The target was the N-terminal resolvase from Pseudomonadota.

Target sequence: MATFGYGRVSTGTQTTDNQRLELEQAGYQIEPDFWFADDGISGKVAASQRPAFKALLGQIRKGETLVVSKLDRLGRDAIDVLQTVRQLGERGIRVVVLQLGNTDLTAPAGKLLLSMLAAVAEMERDLLVERTQAGLARARVEGKTLGRPSKTTQDERTEIRRRMGAGESVSALARSYRVSRATICAIKACAG

Starting binder: MEELKKLFEEYMPFALYMLMKSIGPDVPEDEAEEYKRELREELEEIFEEFLEEEERRRRRRRRQ

Predicted starting complex, target first:
Amino acid sequence: MATFGYGRVSTGTQTTDNQRLELEQAGYQIEPDFWFADDGISGKVAASQRPAFKALLGQIRKGETLVVSKLDRLGRDAIDVLQTVRQLGERGIRVVVLQLGNTDLTAPAGKLLLSMLAAVAEMERDLLVERTQAGLARARVEGKTLGRPSKTTQDERTEIRRRMGAGESVSALARSYRVSRATICAIKACAG
Amino acid sequence: MEELKKLFEEYMPFALYMLMKSIGPDVPEDEAEEYKRELREELEEIFEEFLEEEERRRRRRRRQ
């Protein structure tokens, strides 16, 4: 069963040789035929679109191991990383990340880390939606700050502040009142 | 348990870094700090629940 290594550098950074050395210093001897590297590829490129990573995915088989130095080698964001790790796990491929103490993300002990990665991915998704809505809402608020009806009533804002003081999260309140996290944060700041 | 705590502590800075990249430069600092606090709280809750479940499994196995 082979161990594969993957490295990636963007334009203007060092070569992937440093990343290969990092894996070797951690005890992973990667044969040249199993070392894959994307030179000059931005971290914003989805993992499946990175040429060498795509080639690696076509060659690696069930029971084999992929080692990378950091999580961002596996995707452009938490959503992409989670999808990549889940796909590899479904194929029976082990995934090891040195950044996380040589943790095997596909082993049973990696279940905690996957749950935490999923939370980051969920927040990334929520932030994308909120940034789109906040742009529209911010323009409306700035144009009608005085005298504009709020998305929440005064009674609702009072209750939101009470629940915040009792320890409820911004996310829970946003879901409960069907408003953005930014709206909840504005209620906190304005009530000052 | 100590190994899981170490993994959690190593993951936290990475998670906050990923979040800061997703927030972007246009969000006011106070809103960004609230998002970071919220993520930290969510990750702490996930970790605490995981530890409690592991302790329940250990007690159950000891009785069997």
């Amino acid at each position: 069963m082979a161990t594969f290594g993957y490295g990636r550098v963007s334009t203007g950074t060092q070569t992937t040789d440093n990343q290969r050395l990092e894996l070797e210093q951690a005890g992973y001897q990667i044969e040249p035929d199993f070392w894959f590297a994307d030179d000059g590829i931005s971290g914003k490129v989805a993992a499946s679109q990175r040429p060498a990573f795509k080639a690696l995915l076509g060659q690696i088989r069930k029971g084999e191991t992929l080692v990378v130095s950091k999580l961002d080698r596996l995707g452009r964001d938490a959503i992409d990383v989670l999808q990549t790790v889940r796909q590899l796990g479904e194929r029976g491929i082990r995934v090891v990340v040195l950044q996380l103490g040589n943790t095997d993300l596909t082993a049973p002990a990696g279940k905690l880390l996957l749950s935490m990665l999923a939370a980051v991915a969920e927040m990334e998704r929520d932030l994308l939606v909120e940034r789109t809505q906040a742009g529209l809402a911010r323009a409306r608020v700035e144009g009608k700050t005085l005298g504009r009806p709020s998305k929440t009533t005064q009674d609702e804002r009072t209750e939101i502040r009470r629940r915040m003081g009792a320890g409820e999260s911004v996310s829970a309140l946003a879901r409960s009142y069907r408003v953005s996290r930014a709206t909840i944060c504005a209620i906190k700041a304005c009530a000052g | 348990m100590e190994e899981l705590k170490k993994l959690f502590e190593e993951y936290m800075p990475f998670a906050l870094y990923m979040l800061m990249k997703s927030i972007g430069p246009d969000v006011p600092e106070d809103e960004a700090e609230e998002y970071k606090r919220e993520l930290r709280e969510e990750l702490e809750e996930i970790f605490e629940e995981f530890l409690e479940e592991e302790e329940r499994r250990r007690r159950r196995r000891r009785r069997q």

All structures and binding effects described here were predicted from computer models of the interface, not measured.

## Design 1

The binder mutations p.Met18Ile, p.Glu42Gln and p.Phe50Lys together weakened predicted binding relative to the starting design, the first incumbent. Met18 had rested against target Asp77 and Ala78, and Phe50 against Lys111 and Leu112, while Glu42 only grazed Met123. The variant could not be placed reliably on the target, so its new contacts were unknown.

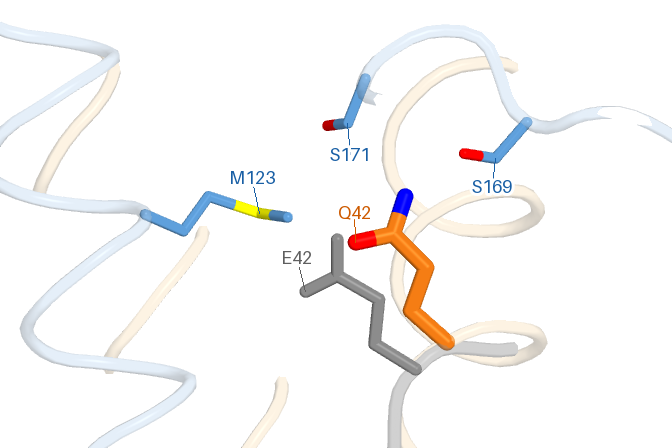
Binder p.Glu42Gln overlaid on the earlier pose near target Met123, Ser169 and Ser171, with the old side chain gray, the new one orange and target residues blue. Each close-up shows one of several predicted models, with close polar atoms joined by dashes; the text counts only contacts that most of the models share.

## Design 2

The calculation strongly disfavored p.Phe8Leu, p.Ala15Glu and p.Ser22Asn. Binder Phe8 had covered target Met116, Ala15 lay just within reach of Val120, and Ser22 made a backbone hydrogen bond to Arg131. No dependable pose emerged. A smaller side chain at 8 or a charge beside the nonpolar valine could each have been costly.

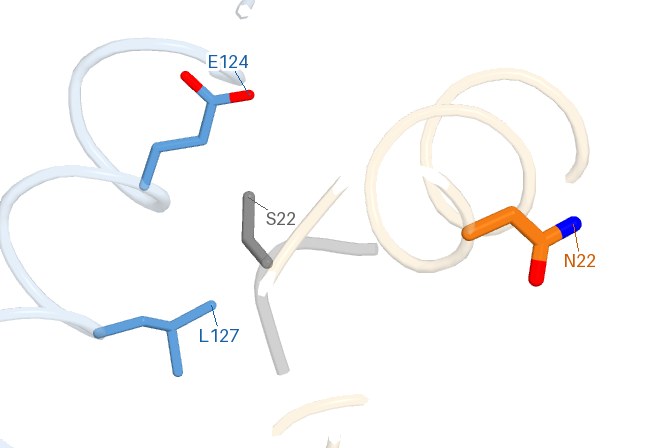
Binder p.Ser22Asn overlaid on the earlier pose, with target Glu124 and Leu127.

## Design 3

On its own, p.Leu19Asn was predicted to diminish binding. Binder Leu19 had lain against target Met123. The variant's placement was uncertain, but a short polar amide is probably a poor substitute for leucine beside a methionine.

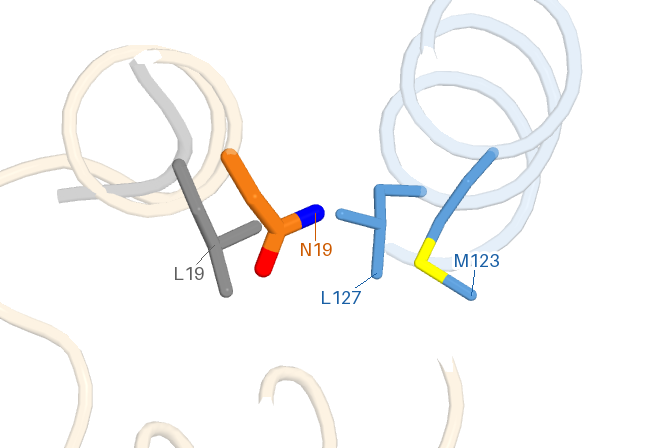
Binder p.Leu19Asn with target Met123 and Leu127.

## Design 4

With p.Phe50Lys alone, the modelled interface deteriorated. The binder's ring had leaned on target Lys111 and Leu112, and its replacement left no trustworthy pose. Lysine presumably gave up nonpolar packing while bringing a positive charge near Lys111. This mutation may also have accounted for the loss in design 1.

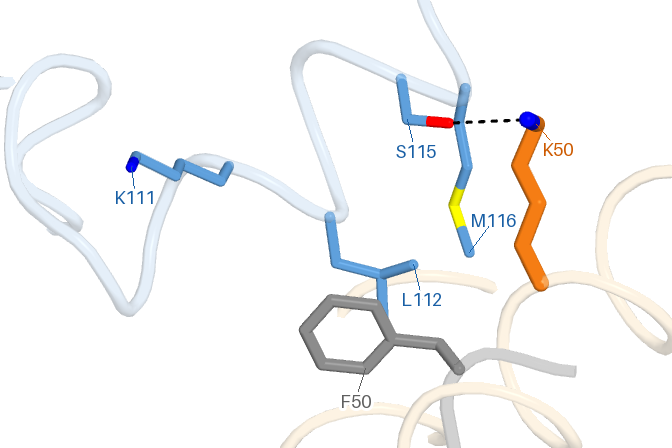
Binder p.Phe50Lys with target Lys111, Leu112, Ser115 and Met116.

## Design 5

Combining p.Ser22Ala, p.Tyr35Arg, p.Phe47Gly and p.Arg57Glu gave what was expected to be a weaker binder, with no well-defined pose. Binder Tyr35 had touched target Leu127 and Arg181 and hydrogen-bonded to Glu130, Phe47 had covered Leu112, and Arg57 had no steady partner. Glycine removes packing and tends to destabilize helices, making position 47 a plausible but unproven cause.

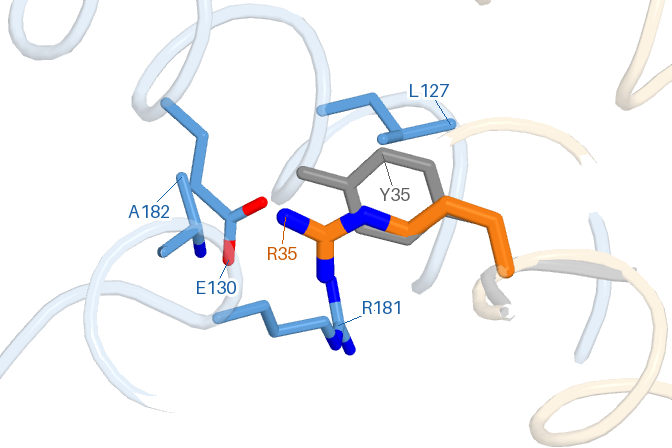
Binder p.Tyr35Arg overlaid on the earlier pose, with target Leu127, Glu130, Arg181 and Ala182.

## Design 6

Predicted binding was much weaker with p.Ala15Val, p.Glu38Tyr, p.Glu41Asp and p.Glu42Lys. Binder Glu38 had formed hydrogen bonds to target Ser171 and a salt bridge with Arg181, whereas the other mutated residues scarcely met the target. Tyrosine could not keep that charge pairing, but without a reliable pose the cause remained open.

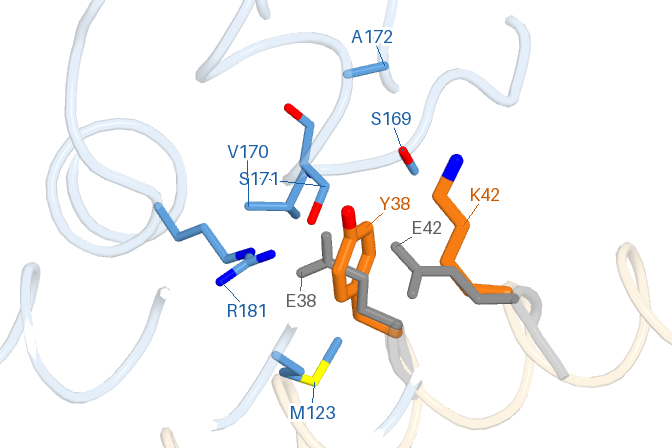
Binder p.Glu38Tyr and p.Glu42Lys overlaid on the earlier pose, with target Met123, Ser171 and Arg181 among the neighbors.

## Design 7

Together, p.Glu10Arg, p.Phe14Ile and p.Ile23Gln were predicted to boost binding greatly, and this design became the incumbent. In the binder's first helix, Arg10 settled against target loop residues Leu100 and Gly101, which glutamate had only brushed. Ile14 met Gln99 and Leu100, whereas phenylalanine had touched Leu71. Gln23 turned marginal contacts with target Leu127 and Arg131 into packing and added a backbone hydrogen bond to Arg131.

Arginine and glutamine both have methylene groups that can lie against a surface while their polar tips remain hydrated, which may have suited these sites. No single mutation could be credited, and the gain came despite binder Glu38 losing its salt bridge with target Arg181.

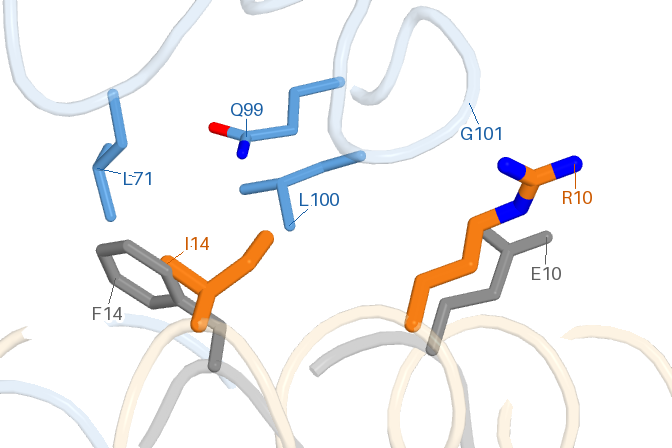
Binder p.Phe14Ile and p.Glu10Arg with target Leu71, Gln99, Leu100 and Gly101.

## Design 8

The modelled interface deteriorated sharply with p.Leu7Gly, p.Tyr35Phe and p.Leu39Val. In the incumbent, binder Leu7 had contacted target Leu100 and Ala109, Tyr35 had contacted Leu127, and Leu39 had bridged Val120 and Met123. The variant found no convincing pose, perhaps because trimming both leucines removed nonpolar support from both binder helices.

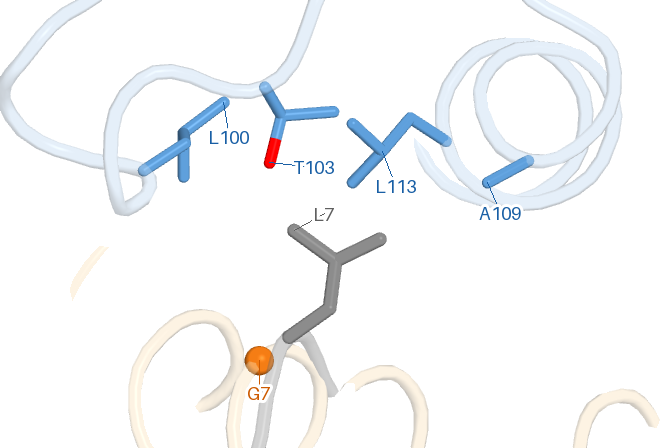
Binder p.Leu7Gly overlaid on the earlier pose, with target Leu100, Thr103, Ala109 and Leu113.

## Design 9

The set p.Arg10Phe, p.Met18Trp, p.Ser22His and p.Gln23Asp was heavily disfavored by the calculation. Binder Trp18 spread from target Ala78 onto Leu71, Asp72, Asp77 and Val81, and His22 added Asp77. Phe10 exchanged Gly101 for Gln99, while Asp23 formed a salt bridge with Arg131 but lost glutamine's packing.

The pose shifted, however, separating binder Leu7 from target Leu100, Tyr11 from Val120 and Leu19 from Glu124. The bulky rings may have levered the helix out of place: new local contacts can come at the expense of the overall fit.

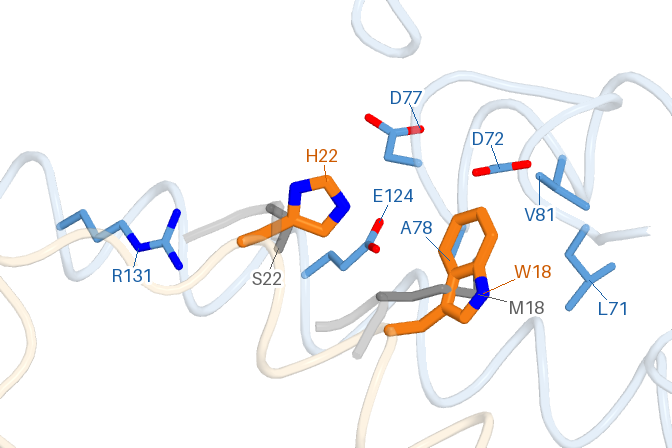
Binder p.Met18Trp and p.Ser22His with target Leu71, Asp72, Asp77, Ala78, Val81, Glu124 and Arg131.

## Design 10

The single mutation p.Tyr11Met strengthened predicted binding and was carried into a new incumbent. Binder Met11 kept tyrosine's packing against target Leu100, Leu113, Met116 and Leu117 and reached Leu71, while giving up Val120 and a hydrogen bond to the Leu117 backbone. A flexible, nonpolar chain probably fitted this hydrophobic patch better than a rigid ring with a hydroxyl. Binder Glu38 also regained links to target Ser171 and Arg181.

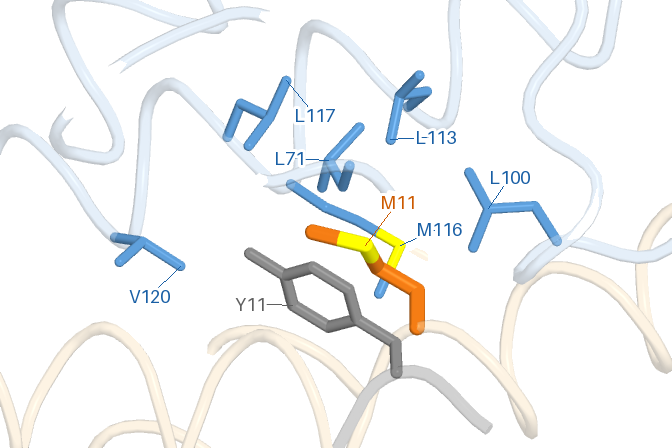
Binder p.Tyr11Met with target Leu71, Leu100, Leu113, Met116, Leu117 and Val120.

## Design 11

A far weaker binder was expected from p.Ile14Tyr, p.Ala15Val, p.Tyr35Gln and p.Arg57Glu. Binder Tyr14 left target Gln99 for Leu71 and hydrogen-bonded to the Asp72 backbone. Val15 packed against target Val120, Gln35 retained Leu127, and Glu57 removed a like-charge pairing with Lys111. These seemingly reasonable contacts did not explain the loss.

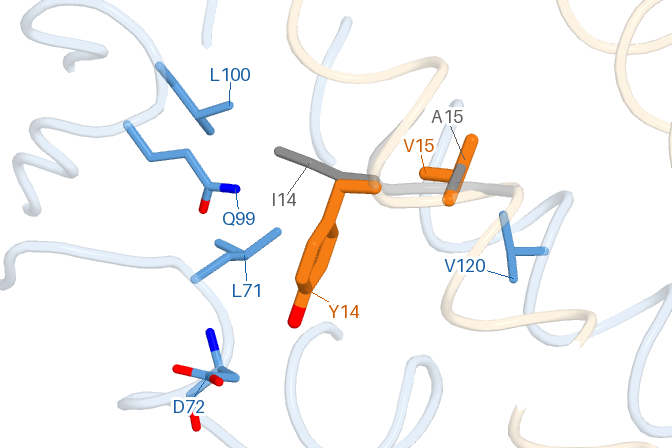
Binder p.Ile14Tyr and p.Ala15Val with target Leu71, Asp72, Gln99, Leu100 and Val120.

## Design 12

The calculation disfavored p.Arg10Lys, p.Leu19Phe, p.Glu38Asp and p.Glu54Gln. Binder Lys10 kept target Leu100 but lost Gly101, and the shorter Asp38 lost the links to Val170, Ser171 and Arg181. Gln54 gave up a faint contact with Pro108. Binder Phe19 reached target Leu127 just as Gln23 lost it, suggesting competition for that surface.

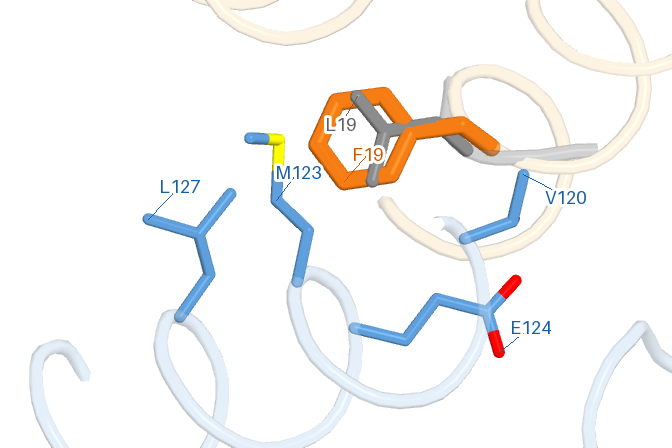
Binder p.Leu19Phe with target Val120, Met123, Glu124 and Leu127.

## Design 13

Predicted binding weakened with p.Met18Asn alone. Binder Met18 had packed against target Ala78 and Leu117, whereas asparagine merely skimmed Glu124. Binder Glu38 also lost its hydrogen bond to target Ser171. The site seemed to need methionine's nonpolar reach, consistent with the isoleucine and tryptophan variants, although those carried other mutations.

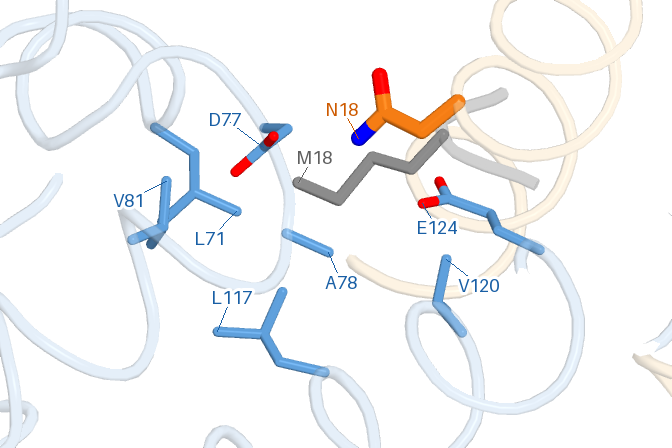
Binder p.Met18Asn with target Ala78, Leu117 and Glu124 among the surrounding residues.

## Design 14

Introducing p.Glu42Arg left predicted binding essentially unchanged, so the incumbent stayed. Binder Glu42 had sat near the like-charged target Glu122, and arginine removed that pairing and packed against Ala119. Binder Glu38 meanwhile lost its salt bridge with target Arg181, so the effects may have cancelled.

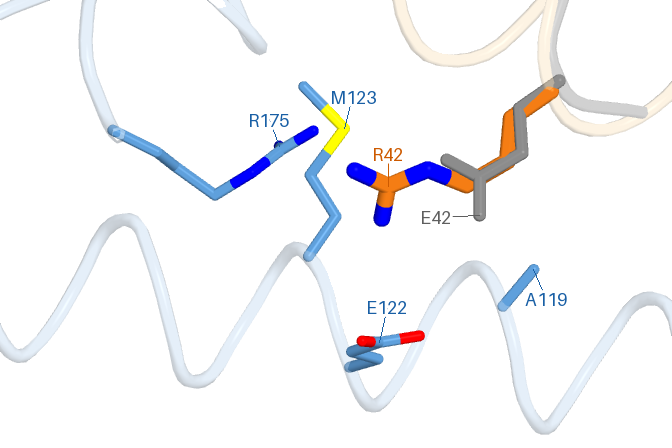
Binder p.Glu42Arg with target Ala119, Glu122, Met123 and Arg175.

## Design 15

With p.Leu4Tyr, p.Leu7Phe, p.Ser22Ala and p.Tyr35Arg, the modelled interface improved, and all four were retained. Binder Tyr4 added target Pro108 to its Ala109 contact. Phe7 kept Leu100, Ala109 and Leu112 and extended to Thr103, Leu105 and Leu113, suggesting room for a broad nonpolar ring. Ala22 traded packing on Glu124 for a backbone hydrogen bond to Arg131, and Arg35 kept Leu127 while forming a salt bridge with Glu130.

Binder Glu38 lost its links to target Ser171 and Arg181, so these appeared dispensable here. Both p.Ser22Ala and p.Tyr35Arg had appeared in design 5, a reminder that a group's outcome does not settle the value of its members.

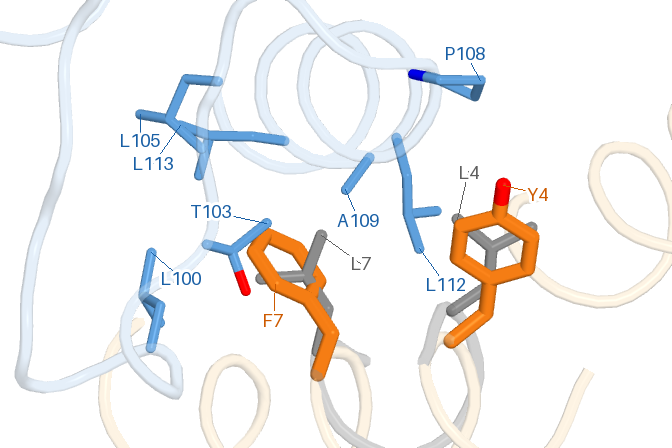
Binder p.Leu7Phe and p.Leu4Tyr with target Leu100, Thr103, Leu105, Pro108, Ala109, Leu112 and Leu113.

## What the predictions favored

Design 15 was the best overall, with a confidently modelled interface and much stronger predicted binding than the start. It accumulated the mutations of designs 7, 10 and 15.

Final binder: MEEYKKFFERMMPIALYMLMKAQGPDVPEDEAEERKRELREELEEIFEEFLEEEERRRRRRRRQ

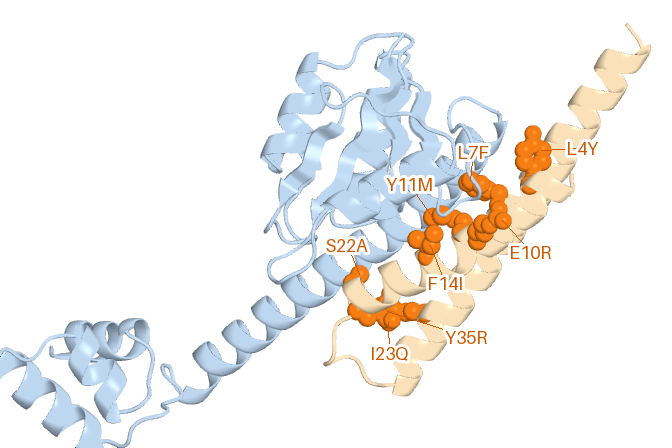
The final complex, with the target pale blue, the binder pale orange and side chains that differ from the start as orange spheres.

The predictions favored nonpolar coverage of the target helix from Pro108 to Leu127 and the neighboring Leu100 loop. On the binder's first helix, this meant aromatic rings at 4, 7 and 8, flexible methionines at 11 and 18, and leucine at 19. On the second, Leu39, Leu43, Phe47 and Phe50 continued the packing. Single mutations directly supported the choices at 11, 18, 19 and 50; the rest relied on grouped changes or modelled contacts.

Around this core, the favored designs placed binder Arg10 and Ile14 against the target loop, Ala22 and Gln23 by target Arg131, and Arg35 opposite target Glu130. Reversing the charge at binder position 42 brought no predicted gain. The calculations argued against short polar residues at binder positions 18 and 19 and lysine at 50 and, less directly, against glycine at packing positions or bulky rings at 14, 18 and 22.